Substitutions in an antibody Fv against an HxlR-type protein

A loop serine, ringed by the antibody's light-chain CDR3, was the most distinctive residue of the site. It belonged to the target, an HTH hxlR-type domain-containing protein from Bacilli. All structures and binding effects were computed rather than measured, and may be mistaken.

Target sequence: MTQPNCTHKCSSYHQAIEFIGKRWMGMIIYSLLSGPKRYHEIHTLIPGISDRLLTERLNELVDAGLINKKLIDSSIKKVEYELTPNGLAFNDVILSIQKWIDLCDFEKQTNESK

Starting Fv: VH: QVQLVQSGAEVKKPGASVKVSCKASGYTFTSSYLHWVRQAPGQGLEYMGWITASPGVTNYAQKFQGRVTMTRDTSISTVYMEVRRLRSDDTAVYYCATLDSDSSVWGQGTLVTVSS VL: DIVMTQSPSSLSASVGDRVTITCRASQNFVDFVHWYQHEPGKAPKLLIYAADELAGGVTSRFSGSGSGTDFTLTISTLQPEDFATYYCLQTVFVPFTFGGGTKVDIK

Backbone model:
């Protein structure tokens, strides 16, 4: 079994940043951190996203193995989206972003007082 | 049918640590979130954080970041919640819970008393 | 963290009264506010989920409404078993946060 080419480490980082940096992608992942949600629940949490784009982002996340689309009750076709273990690992990225935002607010507040 | 059973009451001195267990039965442990909530005497409910059974990802409320550690042992369907550097205001009943969108199951609660 | 401001913090009421409790979120969001009933010595009990949905096994005396930032729990005809403390909970963003609680006492 061959391993990925190590000379492409920067390429993998770039690809990850470009993927997660797609419009609304981070907000969709964030909305699922609190647990599984149905399509309309996700849509409601992200005002301004179109149905076309939300569907596209959800499909991209499923294809990347970051979320699952689960049929909860086949009799009423109740479907939920949930983070996979790989998707849940994004929790640490979100926490780092929140910490960075808090530091920026602190620094802004400190600069204003000068 | 989901059931959550917690370890018994504990008495601790300030500066010590306490580790509360929560054993789950009656559901697929590896695909669920377990939440921890506490209530100090005369106070309201206070959310502490969650842990997933697999892969063991945690998220803590800001107040508890750095003092609380949640772990799990999937072989016995049990999660643990540890509070370090205990203070008298950590005296509370600690609950583990599932907090699904349309239902919840709670443990019986664990009284932790921190006496100075 | 999302702040849930619950009011009133306590109230006195008689059996048969209509009781209204409010909860205001620090950020605008929809349908992810839940209401719990809590008696000392017992585990909390879910009453209303997703702002206005009645939880399984809960009497229809309880109802919920609201969206955005303002949410309301109503008890239409207060019964002796309803004297407890009530909490709103948001589950939109982590960490989850409870309101400060509303203690409903017998008058």
């Amino acid at each position: 079994m061959t391993q990925p080419n190590c000379t492409h480490k920067c390429s993998s980082y770039h690809q990850a940043i470009e993927f997660i940096g797609k419009r609304w992608m981070g907000m969709i992942i964030y909305s699922l951190l609190s647990g599984p949600k149905r399509y309309h629940e996700i849509h409601t949490l992200i005002p301004g996203i179109s149905d076309r784009l939300l569907t596209e982002r959800l499909n991209e996340l499923v294809d990347a193995g970051l979320i699952n689309k689960k049929l909860i009750d086949s009799s009423i076709k109740k479907v939920e989206y949930e983070l996979t273990p790989n998707g849940l690992a994004f929790n640490d990225v979100i926490l780092s972003i929140q910490k960075w935002i808090d530091l920026c607010d602190f620094e802004k507040q400190t600069n204003e007082s000068k | 049918q989901v059931q959550l059973v917690q370890s018994g009451a504990e008495v601790k001195k300030p500066g010590a640590s306490v580790k509360v267990s929560c054993k789950a039965s009656g559901y697929t442990f590896t695909s669920s979130y377990l939440h921890w909530v506490r209530q100090a005497p005369g106070q309201g409910l206070e959310y502490m954080g969650w842990i997933t059974a697999s892969p063991g990802v945690t998220n803590y409320a800001q107040k508890f970041q750095g003092r609380v550690t949640m772990t799990r042992d999937t072989s016995i369907s049990t999660v643990y919640m540890e509070v370090r550097r205990l203070r008298s205001d950590d005296t509370a009943v600690y609950y583990c819970a599932t907090l699904d969108s349309d239902s919840s199951v709670w443990g019986q609660g664990t009284l932790v008393t921190v006496s100075s | 963290d999302i702040v849930m401001t619950q009011s009133p913090s306590s109230l006195s009421a008689s059996v048969g009264d209509r009781v209204t409790i409010t909860c205001r979120a620090s950020q605008n969001f929809v349908d992810f506010v839940h209401w719990y009933q809590h008696e000392p010595g017992k585990a909390p009990k879910l009453l209303i989920y997703a702002a206005d949905e009645l939880a399984g096994g809960v009497t229809s005396r309880f109802s919920g409404s609201g969206s955005g930032t303002d949410f309301t729990l109503t008890i239409s005809t207060l019964q002796p078993e309803d004297f407890a403390t009530y909490y709103c909970l948001q589950t939109v963003f982590v960490p989850f946060t409870f309101g400060g609680g509303t203690k409903v006492d017998i008058k």

Numbering ran sequentially along each chain. The light chain surrounded that serine, target Ser34, and reached target Glu41 and Leu45, while heavy-chain CDR2 lay against target Pro85, Leu88 and Asn91. Each variant was made from the reference, meaning the best design so far, and compared with it.

Variant 1. Heavy-chain Asp102 to Asn with light-chain Phe93 to Gln looked like a large step backward in the prediction. Asp102 had only grazed target Lys78, whereas Phe93 had rested against target Tyr30. The variant could not be placed reliably. Losing a nonpolar partner for Tyr30 may have mattered, but the two substitutions were not separated.

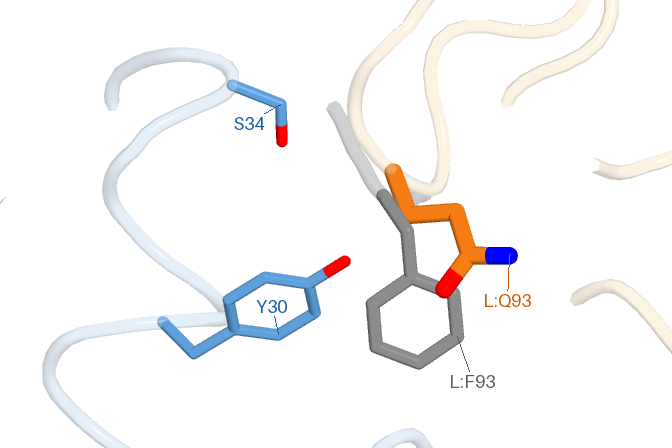
Light-chain Phe93 to Gln near target Tyr30 and Ser34, with the old side chain gray, the new one orange and target residues blue. Dashes in these pictures mark polar contacts in a single prediction; the discussion ignores those that don't recur across predictions.

Variant 2. Heavy-chain Tyr33 to Val seemed, as modelled, to bind far less strongly than the reference. The tyrosine had hydrogen-bonded to the backbone of target Leu33 and covered target Gly35. No dependable complex emerged, plausibly because valine has neither the reach nor the hydroxyl for that job.

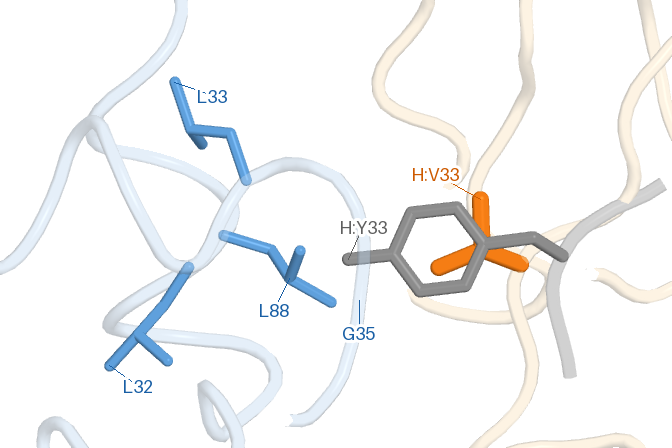
Heavy-chain Tyr33 to Val near target Leu33, Gly35 and Leu88.

Variant 3. For heavy-chain Asp102 to Asn with light-chain Thr91 to Ala and Phe93 to Tyr, predicted binding was weaker than the reference's. Tyr93 stayed against target Tyr30 and added a hydrogen bond to the backbone of target Leu45, while Asn102 made no lasting contact. Target Ser34, however, lost its bond to the backbone of light-chain residue 91 and its packing with light-chain Val94, which may have outweighed the gain.

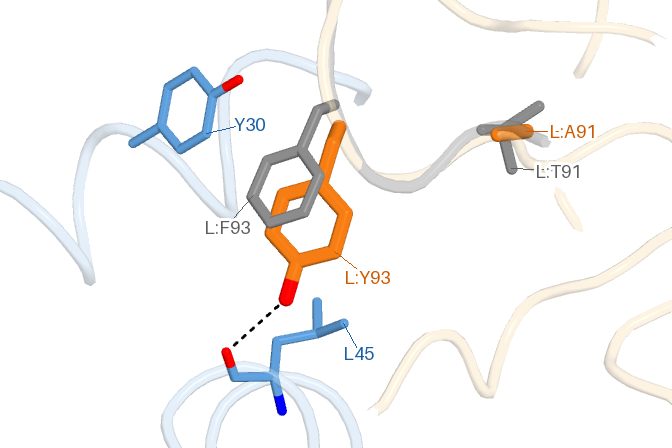
Light-chain Phe93 to Tyr and Thr91 to Ala, with target Tyr30 and Leu45.

Variant 4. The model said heavy-chain Tyr33 to His with Trp50 to Lys greatly weakened the interface. Tyr33 had bonded to the backbone of target Leu33, and Trp50 had brushed target Leu33 and Asn91. The variant's position was uncertain; a shorter ring and a new charge probably suited this leucine-rich patch poorly.

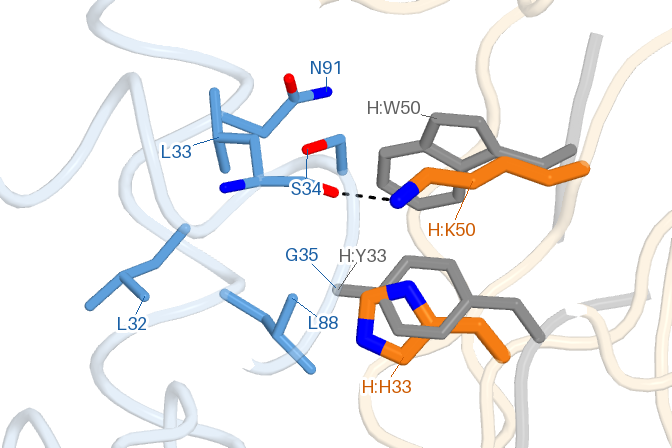
Heavy-chain Tyr33 to His and Trp50 to Lys near target Leu33, Gly35 and Asn91.

Variant 5. With heavy-chain Thr52 to Trp and Asp102 to Glu, the predicted grip was much looser than before. Thr52 had sat against target Leu88, and Asp102 near target Lys78. No convincing arrangement remained. Tryptophan may have crowded the leucine, though either substitution could have been responsible.

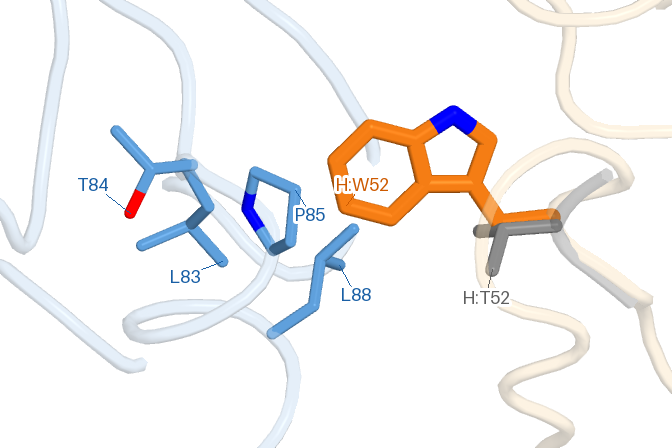
Heavy-chain Thr52 to Trp, laid onto the reference pose near target Pro85 and Leu88.

Variant 6. Heavy-chain Asp102 to Ile, against the reference, was computed to be far worse. This substitution alone left no trustworthy placement, a result that the aspartate's faint contact with target Lys78 did not explain.

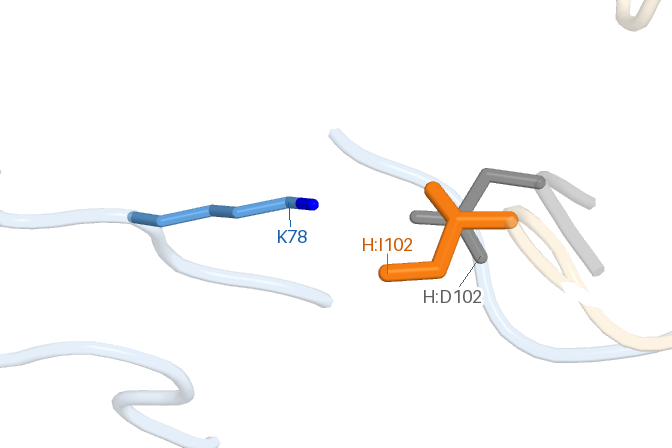
Heavy-chain Asp102 to Ile, laid onto the reference pose near target Lys78.

Variant 7. Light-chain Phe93 to Leu looked like an improvement in the prediction. Leucine kept the contact with target Tyr30 and added target Ser31, suggesting that a smaller, still nonpolar side chain fitted more closely. The backbone of light-chain Val92 gained a hydrogen bond to target Lys37, although light-chain Phe32 left target Leu45 and light-chain Asp31 came near the like-charged target Glu41. This became the reference.

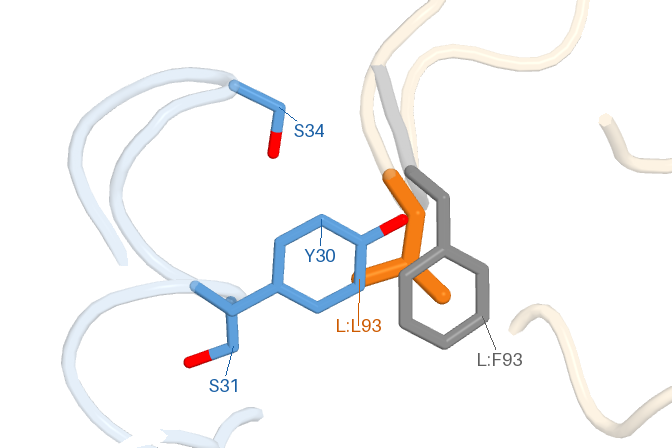
Light-chain Phe93 to Leu near target Tyr30, Ser31 and Ser34.

Variant 8. Heavy-chain Thr52 to Met with light-chain Val94 to Leu seemed, by computation, to bind much less strongly than the reference. Thr52 had met target Leu88, and Val94 had nestled among target Tyr30, Leu33 and Ser34, its backbone bonded to Tyr30. The complex was unresolved, perhaps because one or both sites lacked room for a longer side chain.

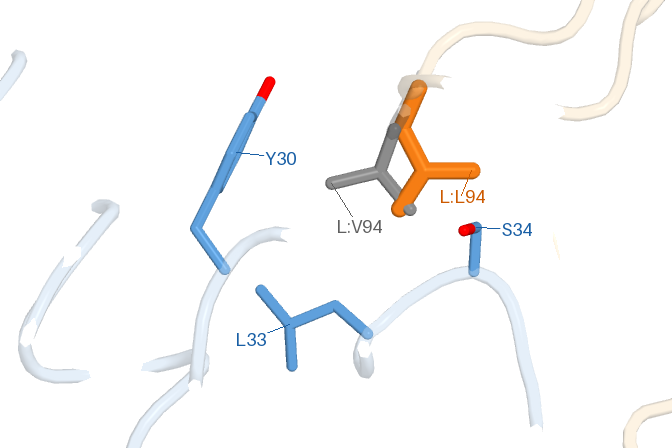
Light-chain Val94 to Leu near target Tyr30, Leu33 and Ser34.

Variant 9. For heavy-chain Asn59 to Gln with light-chain Asn28 to Ser, expected binding was far weaker than the reference's. Asn59 had hydrogen-bonded to target Asn91, while Asn28 had no regular partner. Glutamine's extra methylene may have displaced the amide, but there was no reliable structure to check.

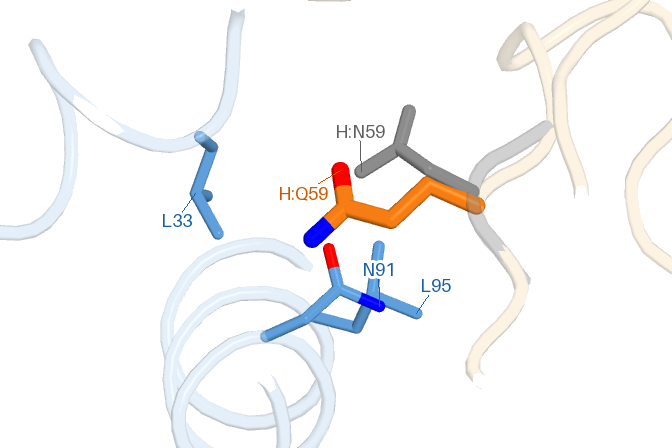
Heavy-chain Asn59 to Gln, laid onto the reference pose near target Leu33, Asn91 and Leu95.

Variant 10. According to the model, light-chain Phe32 to Tyr with Leu93 to Ala severely weakened the interface. Phe32 had lain along target Lys37 and Glu41, and Leu93 against target Tyr30 and Ser31. The variant found no clear position; alanine may have been too small to replace the leucine's packing.

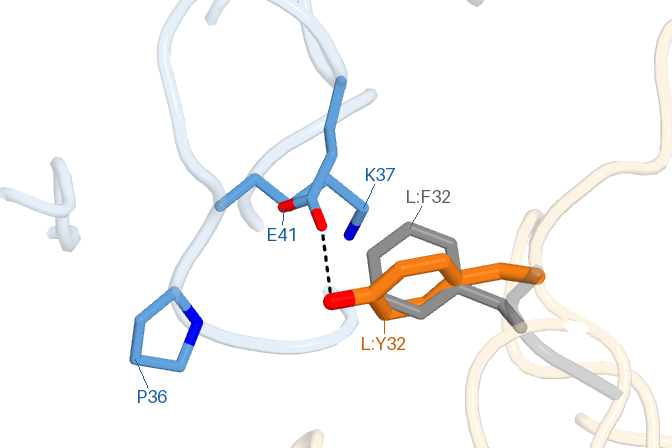
Light-chain Phe32 to Tyr near target Pro36, Lys37 and Glu41.

Variant 11. With heavy-chain Pro55 to Trp, Thr58 to Glu and Asn59 to Thr, the modelled grip was far looser. Pro55 had touched target Pro85 and Leu88, while Asn59 and the Thr58 backbone had bonded to target Asn91. Without a credible complex, the effects of bulk, charge and shortened reach could not be told apart.

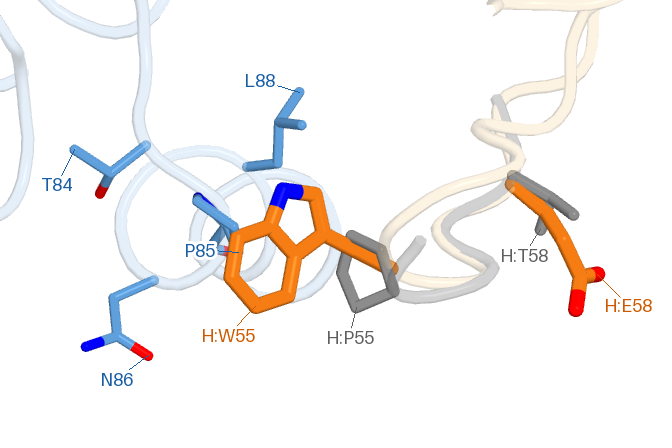
Heavy-chain Pro55 to Trp and Thr58 to Glu, laid onto the reference pose near target Pro85 and Leu88.

Variant 12. Heavy-chain Pro55 to Leu with Asn59 to Leu came out far worse than the reference in the computation, with no settled placement. Leucine could not reproduce the amide's hydrogen bond to target Asn91, and removing proline may have loosened the loop facing target Pro85 and Leu88.

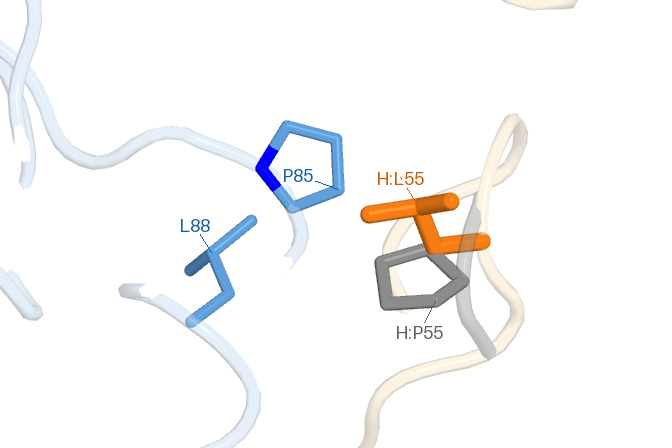
Heavy-chain Pro55 to Leu, laid onto the reference pose near target Pro85 and Leu88.

Variant 13. Heavy-chain Ser101 to Arg with light-chain Val30 to Ile looked like a large predicted improvement. The serine had made no persistent contact, but arginine formed salt bridges with target Glu41 and Glu80. Isoleucine extended the valine's packing from target Thr44 to Glu41 and Leu45. Charge pairing and fuller packing may both have helped, and both substitutions entered the reference.

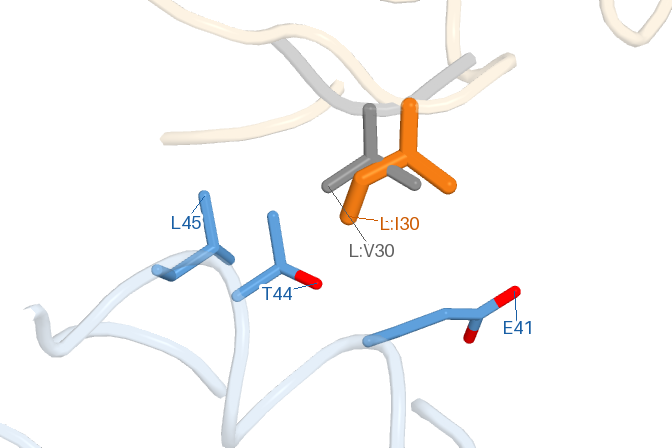
Light-chain Val30 to Ile near target Glu41, Thr44 and Leu45.

Variant 14. Light-chain Thr91 to Asn seemed, as modelled, to bind less strongly than the reference. Both residues merely skimmed target Ser34, so the cost was probably indirect. Heavy-chain Pro55 lost target Leu88 and light-chain Ile30 lost target Glu41, although heavy-chain Tyr33 gained target Gly35 and light-chain Asp31 was no longer close to Glu41.

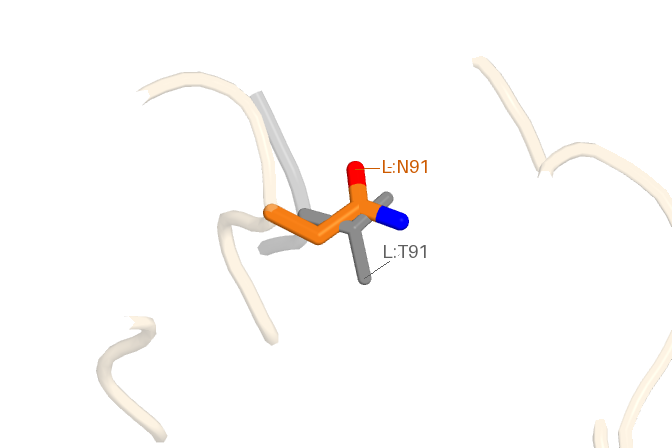
Light-chain Thr91 to Asn, with no target residue near enough to draw.

Variant 15. For heavy-chain Pro55 to Val, Thr58 to Gln and Asn59 to His, predicted binding was weaker than the reference's. His59 and the Gln58 backbone preserved the hydrogen bonds to target Asn91. Val55 kept target Pro85 but not Leu88, and heavy-chain Arg101 lost its salt bridge to target Glu41; either loss could have accounted for the decline.

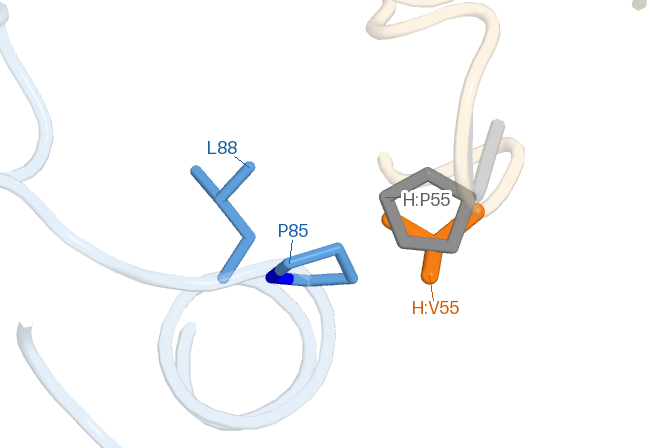
Heavy-chain Pro55 to Val near target Pro85 and Leu88.

Variant 16. The model said heavy-chain Ser32 to Gln and Asp102 to Tyr, with light-chain Phe29 to Leu, strengthened the interface. Asp102 had lacked a stable partner, whereas tyrosine hydrogen-bonded to target Arg38 and Glu80. The other two positions had no consistent target contact before or after, making tyrosine the likeliest contributor, though it was not tested alone. All three were carried forward.

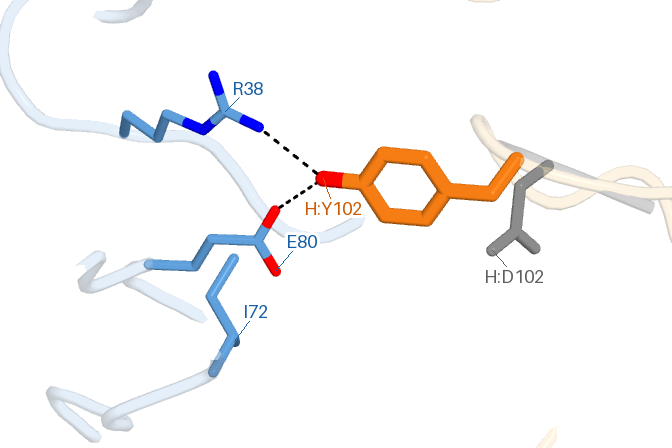
Heavy-chain Asp102 to Tyr near target Arg38, Ile72 and Glu80.

Variant 17. With heavy-chain Thr58 to Ala and light-chain Thr91 to Asn and Phe96 to Ser, the predicted grip was about as tight as before. Ala58 still bonded to target Asn91 through its backbone. Target Ser34 lost the packing of Phe96 but gained a bond to the backbone of light-chain Asn91, and heavy-chain Pro55 picked up target Ala89. These changes may have cancelled, and the reference stayed.

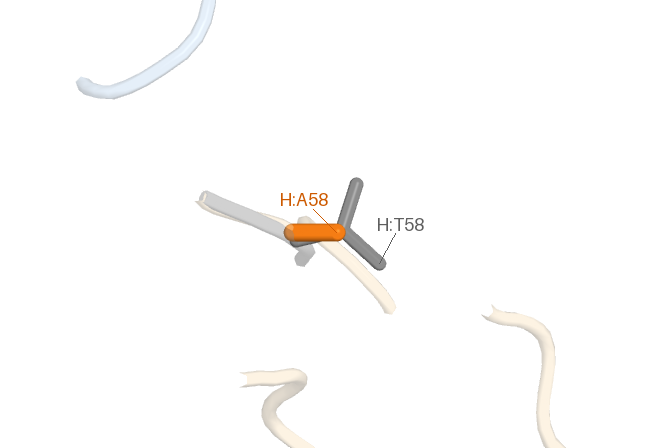
Heavy-chain Thr58 to Ala, with no target residue near enough to draw.

Variant 18. Heavy-chain Pro55 to Lys and Arg101 to Ser, with light-chain Phe32 to Tyr, was computed to be worse than the reference. Ser101 gave up the salt bridges to target Glu41 and Glu80, and Lys55 exchanged target Leu88 for Asn86. Heavy-chain Thr52 also lost Leu88, and heavy-chain Tyr102 its bond to Glu80. New hydrogen bonds from Tyr32 to target Glu41 and the target Pro36 backbone apparently did not compensate.

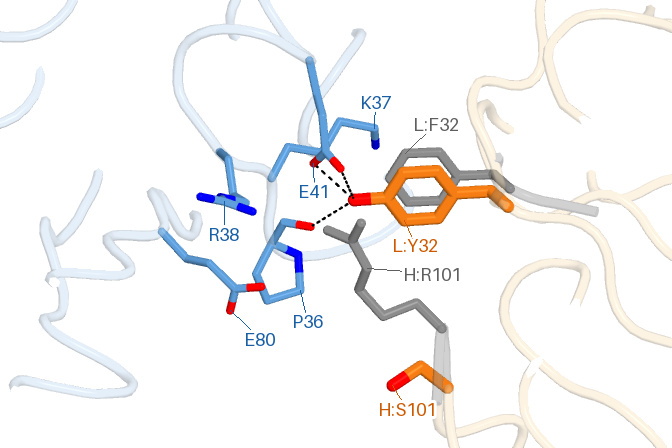
Light-chain Phe32 to Tyr and heavy-chain Arg101 to Ser near target Pro36, Glu41 and Glu80.

Variant 16 was the best design overall, predicted to be far better than the start. It carried heavy-chain Gln32, Arg101 and Tyr102, and light-chain Leu29, Ile30 and Leu93.

Final Fv: VH: QVQLVQSGAEVKKPGASVKVSCKASGYTFTSQYLHWVRQAPGQGLEYMGWITASPGVTNYAQKFQGRVTMTRDTSISTVYMEVRRLRSDDTAVYYCATLDRYSSVWGQGTLVTVSS VL: DIVMTQSPSSLSASVGDRVTITCRASQNLIDFVHWYQHEPGKAPKLLIYAADELAGGVTSRFSGSGSGTDFTLTISTLQPEDFATYYCLQTVLVPFTFGGGTKVDIK

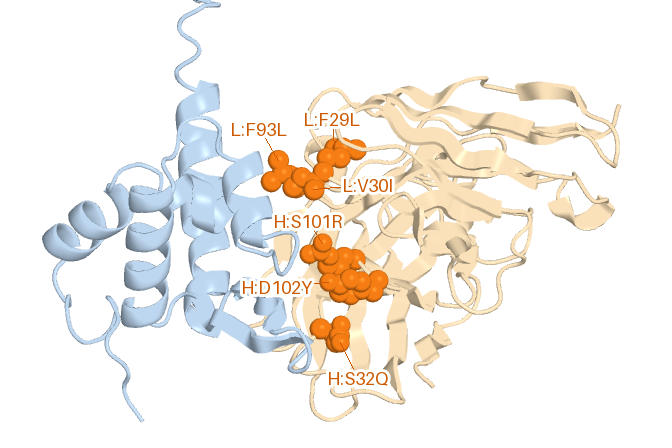
The final complex, with the target pale blue, the binder pale orange and side chains that differ from the start as orange spheres.

The predictions favored a long positive side chain at heavy-chain 101 for target Glu41 and Glu80, despite nearby target Arg38, and a tyrosine at heavy-chain 102 to bridge Arg38 and Glu80. Each arrived with other substitutions. On the light chain they favored aliphatic packing: Leu93 and Val94 around target Tyr30, and Ile30 against target Thr44 and Leu45. Light-chain Phe32 covered target Lys37, and the light-chain Val92 backbone held target Ser34.

They also favored keeping heavy-chain Tyr33 for the target Leu33 backbone, compact heavy-chain Thr52 and Pro55 against target Leu88, and heavy-chain Asn59 as a hydrogen-bonding partner for target Asn91. Heavy-chain 58 worked through its backbone and appeared more permissive. Valine at heavy-chain 33, isoleucine at heavy-chain 102 and asparagine at light-chain 91 were each disfavored alone. Combined substitutions suggested, less firmly, avoiding extra bulk at heavy-chain 52 and 55 or light-chain 94, and polar or very small side chains at light-chain 93.